# Swaps in a nanobody against an Hpt domain-containing protein

The target was an Hpt domain-containing protein from Kordiimonadales.

Target sequence: MMTDVPTFDPDPFERIKADVGEETARVLMASFRAEVEDALEALFAHHDGGNWALLDVESHALKSTARTFGALALGEAAERVEKEAEAGGVSEEAMAMLRETIIATLEATT

Starting nanobody, numbered sequentially along the chain: QVQLVESGGGLVQPGGSLRLSCAASRSISSKYVVGWYRQAPGKERESVASHLPGVPAHYADSVKGRFTISRDNAKNTVYLQMNSLKPEDTAVYYCTTLPVGTLPRSWGQGTQVTVSS

This is the structural model for those sequences.
């Protein structure tokens, strides 16, 4: 009954690959995966420290990068964190969803 | 955020050459794929050339052997040398970046290239 946003839409990345070639695309995907892994550590550290301004900036960047690569679920999870940070505090529920979505995104881009 | 400014377009006869420049507002070294795209009237924007340091440059089949992407690190500038120009190369040419890491994608304003007798 409910449908979720897909973890990964392959079309954006296939367009990147067509534009820059497979070798460059492979480097870009590896870099994207590394940034997503780093975001897990960095964003949670900001949340633990109550650093809402840093969380806002970095979740905004993650949202944009995720959507560029077709990581649609990650883009939505990052957007929720961004909006809650702008409102002055990010819920544990938003951070839990972000963690789950990061893990799913990394699995989908192996 | 990187800001990009293209220049070097113009009117040229078939068989001629032009060199386009893409000046960046800050370093675009190993962190960015820099690309040139073009859009002819009534057509979709298409990739022409791209380069990531450490990887061979990539070219569209229609320009391979005629166009060369290069860069001048001291000037934070990327170039597109266009030789043996054909009327089919007539388009607005755009410089762009594709982020490596968290930096957002950027586009320039475009420069017109017209190849006509």
């Amino acid at each position: 009954m409910m449908t979720d946003v897909p973890t990964f839409d392959p079309d954006p990345f296939e367009r990147i690959k067509a534009d820059v070639g497979e070798e460059t695309a492979r480097v870009l995907m590896a870099s994207f995966r590394a940034e997503v892994e780093d975001a897990l550590e960095a964003l949670f550290a900001h949340h633990d420290g109550g650093n809402w301004a840093l969380l806002d900036v970095e979740s905004h960047a993650l949202k944009s990068t995720a959507r560029t690569f077709g990581a649609l679920a990650l883009g939505e999870a990052a957007e929720r964190v961004e909006k809650e940070a702008e409102a002055g505090g990010v819920s544990e529920e938003a951070m839990a969803m972000l963690r789950e979505t990061i893990i799913a995104t990394l699995e989908a881009t192996t | 955020q990187v800001q990009l400014v293209e220049s070097g377009g113009g009117l040229v006869q078939p068989g001629g050459s032009l060199r386009l420049s893409c000046a960046a507002s800050r370093s675009i070294s190993s962190k960015y794929v820099v690309g040139w795209y073009r859009q002819a009237p009534g057509k979709e924007r298409e990739s022409v050339a791209s380069h990531l340091p450490g990887v061979p440059a990539h070219y569209a089949d229609s320009v391979k052997g005629r166009f060369t992407i290069s860069r001048d690190n001291a000037k934070n500038t990327v170039y597109l040398q266009m030789n043996s120009l054909k009327p089919e190369d007539t388009a607005v040419y755009y410089c762009t970046t594709l982020p490596v890491g968290t930096l957002p994608r950027s586009w320039g304003q475009g420069t017109q290239v017209t190849v006509s007798s």

All structures and changes in binding described here were computed, not measured.

## Trial 1: G101H

In the nanobody's CDR3, the backbone of G101 hydrogen-bonded to target T65. Histidine here was computed to be favorable, and the variant became the baseline. H101 hydrogen-bonded to target E35 instead, while nanobody V100 lost its packing on target L28. A side chain able to reach a carboxylate probably outweighed those losses.

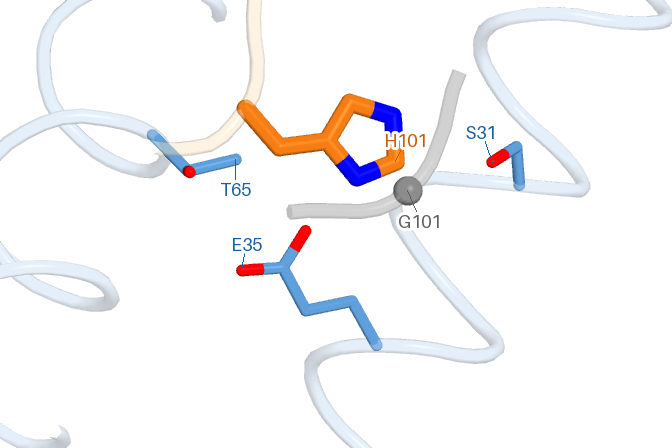
G101H near target S31, E35 and T65, with the old side chain gray, the new one orange and target residues blue. Only one of the repeated predictions is pictured each time, with dashes for its possible hydrogen bonds; the text goes by what most predictions agree on, which may be fewer bonds.

## Trial 2: H101Y

The swap replaced the histidine bonded to target E35. The modelled interaction stayed about as strong, so H101 was kept. Tyrosine spread across target S31, F32, E35, T65 and F69, and its broad packing apparently made up for the lost hydrogen bond.

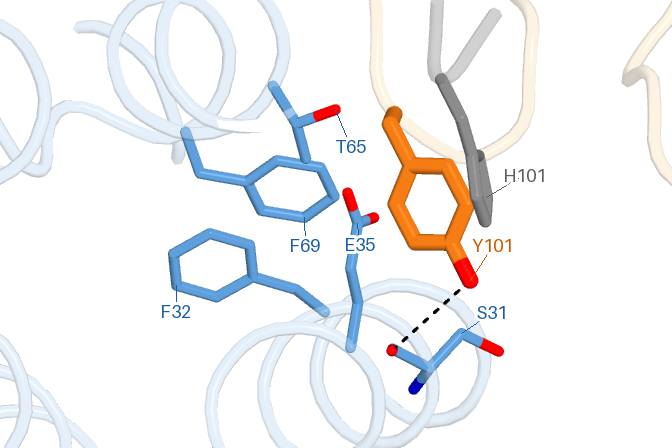
H101Y with target S31, F32, E35, T65 and F69.

## Trial 3: H58Y/H101G

H58, in CDR2, rested on target V20 and G21, while H101 held target E35. The variant was expected to be a weaker binder and was dropped. Y58 packed on target D19 through G21 and hydrogen-bonded to the A18 backbone, but G101 only grazed target S64 and T65. Losing the E35 bond plausibly contributed, although the pair could not be separated here.

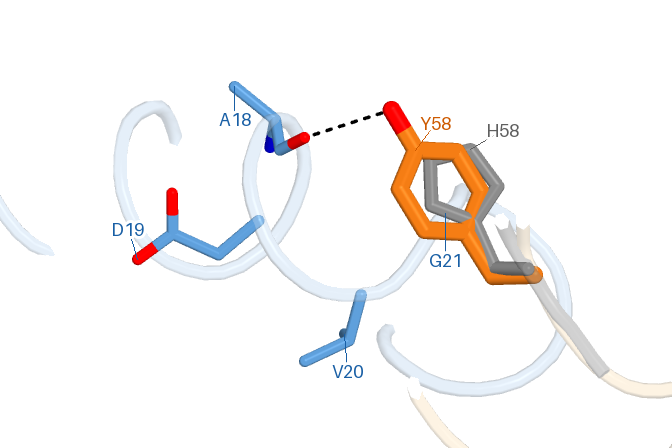
H58Y with target A18, D19, V20 and G21.

## Trial 4: S50T/V55I

In CDR2, S50 lay against target V20, and V55 against target E23 and T24. The pair was predicted to be tolerated, without displacing the baseline. T50 kept its packing and bonded to the target's D19 backbone, I55 also reached target V27, and H58 bonded to the target's A18 backbone. These slightly larger side chains seemed to fit, but the extra contacts brought no clear gain.

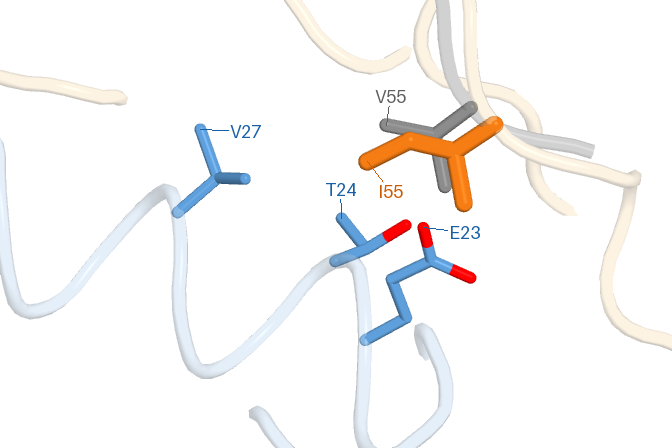
V55I with target E23, T24 and V27.

## Trial 5: S50F

Here the serine against target V20 was swapped alone. By the model, the variant was far less likely to bind, and it was discarded. No reliable pose emerged, perhaps because a phenyl ring could not fit where the serine had met the target.

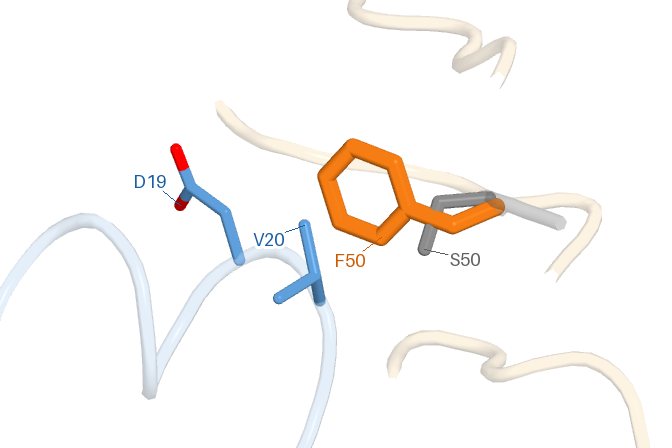
S50F laid onto the baseline's pose, beside target D19 and V20.

## Trial 6: H58M/P99V

H58 packed on target V20 and G21, whereas P99, in CDR3, only brushed target L28 and F69. The pair was predicted to be severely damaging and was set aside. The complex could not be modelled confidently. Losing either the histidine ring or the proline's hold on the loop might have been responsible.

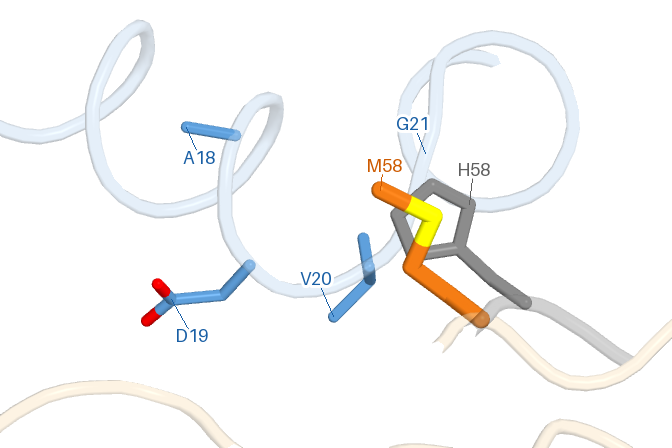
H58M with target A18, D19, V20 and G21.

## Trial 7: P99R

P99 had only glancing contact with target L28 and F69. With arginine, the modelled interaction got much weaker, and proline stayed. Again there was no dependable pose. Since valine had also accompanied a large loss, the proline may have shaped CDR3; a charge beside hydrophobic target residues could have added to the cost.

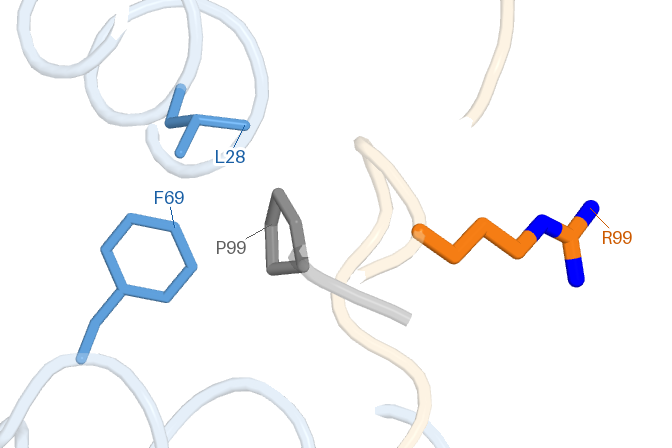
P99R with target L28 and F69.

## Trial 8: S50A/T102S

S50 touched target V20, and T102, in CDR3, had no lasting target contact. The pair was computed to be strongly unfavorable and was not kept. The model settled on no convincing pose. Removing the hydroxyl at 50 may have mattered, as may a change in the loop at 102, but the contacts did not explain so large an effect.

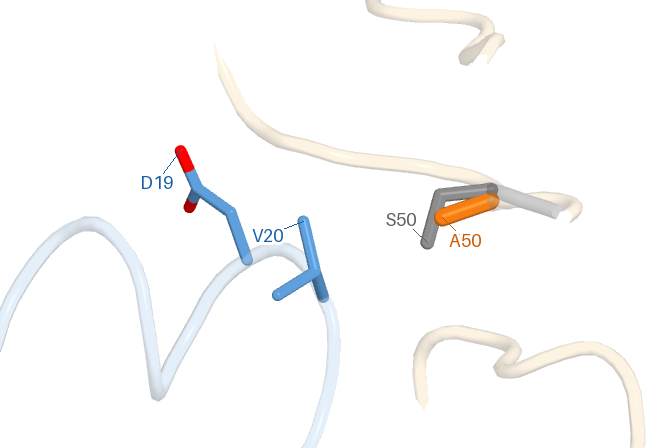
S50A laid onto the baseline's pose, beside target D19 and V20.

## Trial 9: H58Y

The histidine on target V20 and G21 was now swapped by itself. The variant was less likely to bind, by the model, so H58 remained. Y58 packed on target D19, V20 and G21, V100 regained target L28, and nanobody R105 formed a salt bridge with target D19. These added contacts did not account for the decline; the larger ring may have suited this turn of the target less well. The tyrosine could therefore have contributed in trial 3 too.

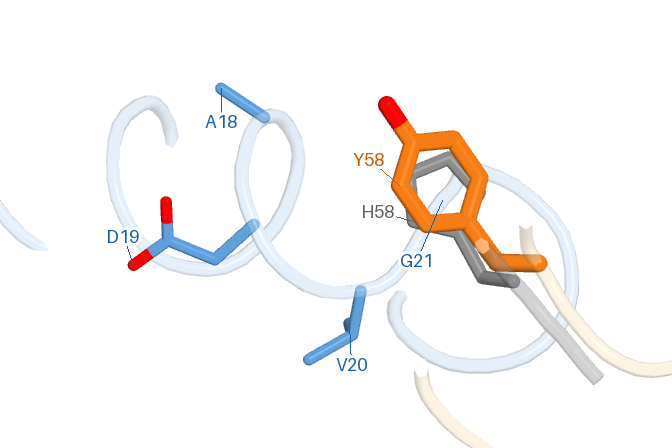
H58Y with target A18, D19, V20 and G21.

## Trial 10: L52P

L52, in CDR2, packed on T24 and V27 of a target helix. The proline variant was expected to be a far weaker binder and was rejected. It had no trustworthy pose. Proline probably both removed the leucine's hydrophobic reach and strained the CDR2 backbone.

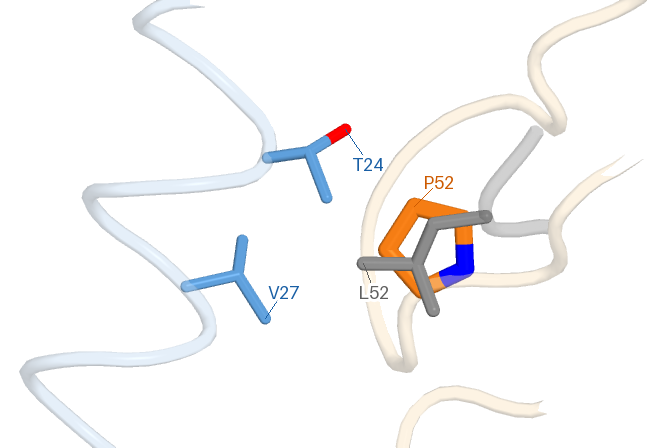
L52P with target T24 and V27.

## Trial 11: P104R

P104, in CDR3, made no consistent contact with the target. Arginine was predicted to be advantageous and entered the baseline. R104 merely skimmed target A61, but the pose shifted. Nanobody V33 packed on target T24 and left L28, nanobody L98 packed on that L28, and H58 bonded to the target's A18 backbone. The benefit was probably indirect, with the loop resettling once freed from the proline.

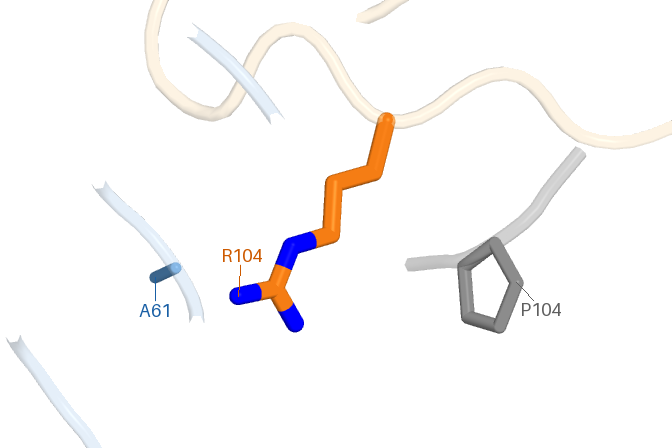
P104R near target A61, with the old nanobody laid onto the new pose.

## Trial 12: S50G/L98Y

S50 sat on target V20, and L98 on target L28. The modelled interaction got weaker, and the baseline stood. G50 hardly reached V20, and Y98 only brushed target I16 and D19. In a shifted pose, V33 moved from target T24 to V20 and nanobody L103 packed on target I16 and T68. The bonds from H58 to target A18 and from V100 to target S31 disappeared. Either swap could have unseated the interface.

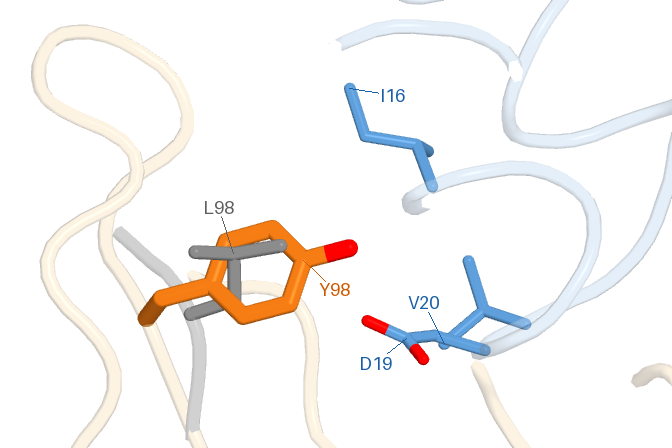
L98Y near target I16, D19 and V20, with the old nanobody laid onto the new pose.

## Trial 13: P53E/R105M

Neither P53, in CDR2, nor R105, in CDR3, touched the target steadily. The variant was more likely to bind, by the model, and became the baseline. E53 and M105 made no steady contact either, so the interface offered no explanation, and neither swap could be credited alone.

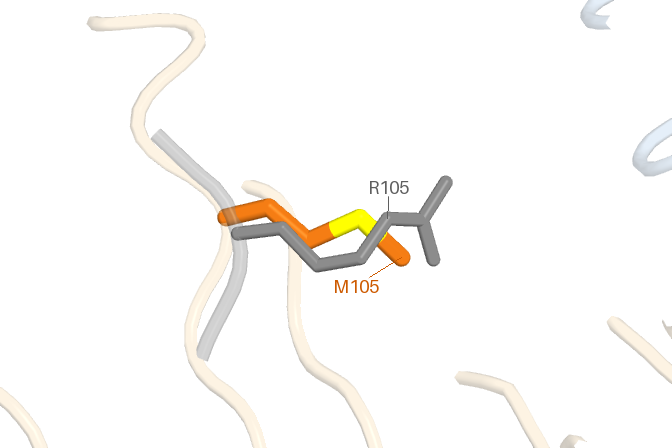
R105M, with no target residue close enough to be drawn.

## Trial 14: S50D/H58G

S50 packed on target V20, while H58 covered target V20 and G21 and bonded to the A18 backbone. The pair was computed to be highly unfavorable and was abandoned. No credible pose was found. Aspartate may have been repelled by target D19, and glycine left no side chain to make the histidine's contacts.

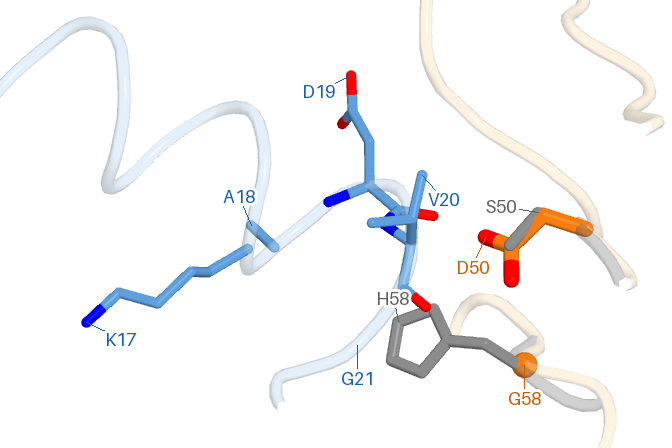
S50D/H58G laid onto the baseline's pose, beside target K17, A18, D19, V20 and G21.

## Trial 15: L52M/G54F

L52 rested on target T24 and V27, and nearby G54 grazed target E23. The pair was predicted to be tolerated, with no clear change, so the baseline was retained. M52 kept the leucine's contacts, and F54 found no steady partner. Methionine seemed an adequate hydrophobic substitute.

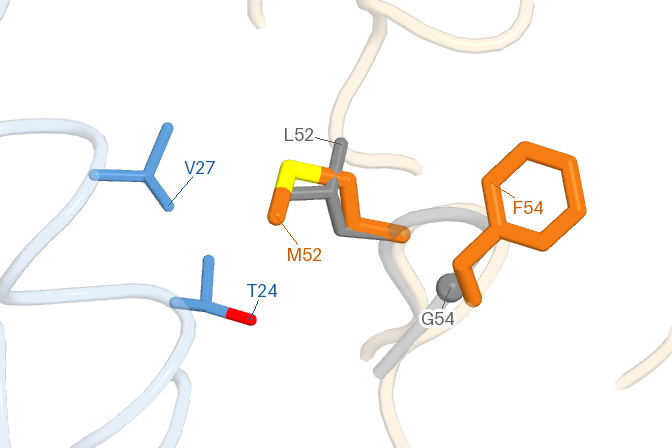
L52M/G54F with target T24 and V27.

## Trial 16: L52N/L98V

These leucines packed on the same target helix, L52 on T24 and V27, and L98 on L28. The variant was expected to be a weaker binder and was not carried forward. In a different pose, N52 hydrogen-bonded to target S31, while V98 still met L28. A polar amide probably suited the V27 patch poorly, though the shorter valine may have shared the cost.

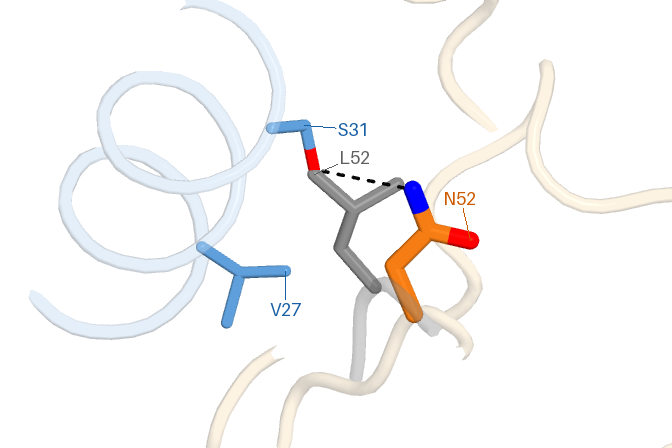
L52N near target V27 and S31, with the old nanobody laid onto the new pose.

## Trial 17: S50K/V55T

S50 lay against target V20, and V55 against target E23. The modelled interaction got far weaker, leaving the baseline unchanged. K50 still packed on V20, and T55 kept E23 and bonded to target T24. Nanobody P56 and H58 gained packing on target E23 and D19, respectively. However, framework Y37 lost its packing on D19, and framework S47 its bond to the D19 backbone. The long lysine may have disturbed that grip, though it was not tested alone.

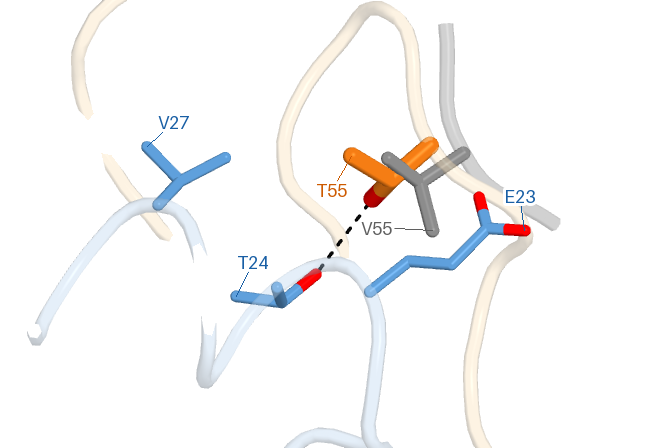
V55T with target E23, T24 and V27.

## The final design

The best design, from trial 13, carried P53E/G101H/P104R/R105M. It was expected to be a far stronger binder than the start, and its interface was predicted with moderate confidence.

Final sequence: QVQLVESGGGLVQPGGSLRLSCAASRSISSKYVVGWYRQAPGKERESVASHLEGVPAHYADSVKGRFTISRDNAKNTVYLQMNSLKPEDTAVYYCTTLPVHTLRMSWGQGTQVTVSS

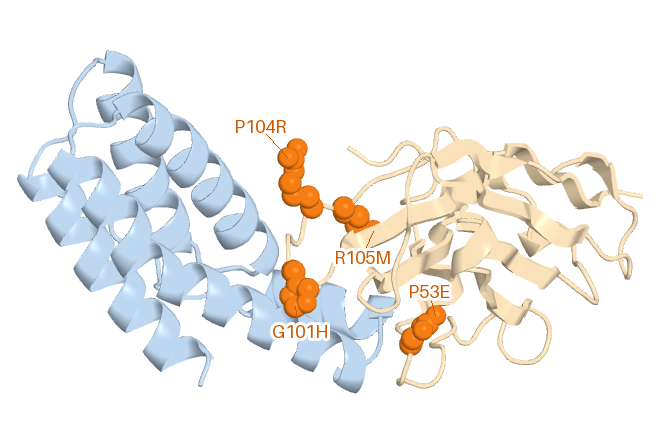
The final complex, with the target pale blue, the nanobody pale orange and side chains that differ from the start as orange spheres.

## What this target wants

The predictions favored a polar grip on target A18 through G21. Nanobody Y37 and S47 hydrogen-bonded to D19, S50 packed on V20, and H58 covered V20 and G21 while bonding to the A18 backbone. Position 50 fared best with a small hydroxyl side chain, serine or threonine, and position 58 with histidine.

Along the adjoining target helix, the predictions favored aliphatic packing, with nanobody V33 on T24, L52 on T24 and V27, V55 on E23, and L98 on L28. Methionine at 52 and isoleucine at 55 were tolerated in paired swaps. Nanobody V100 packed on target V27 and bonded through its backbone to S31, while L103 covered target L28, S31, F32, T65 and F69.

Elsewhere in CDR3, the model preferred keeping P99, arginine over proline at 104, and histidine or tyrosine over glycine at 101, although H101 was not among the final pose's main contacts. It disfavored phenylalanine at 50, proline at 52, tyrosine at 58 and arginine at 99. Charged residues at 50 and asparagine at 52 also looked worth avoiding, on the weaker evidence of paired swaps.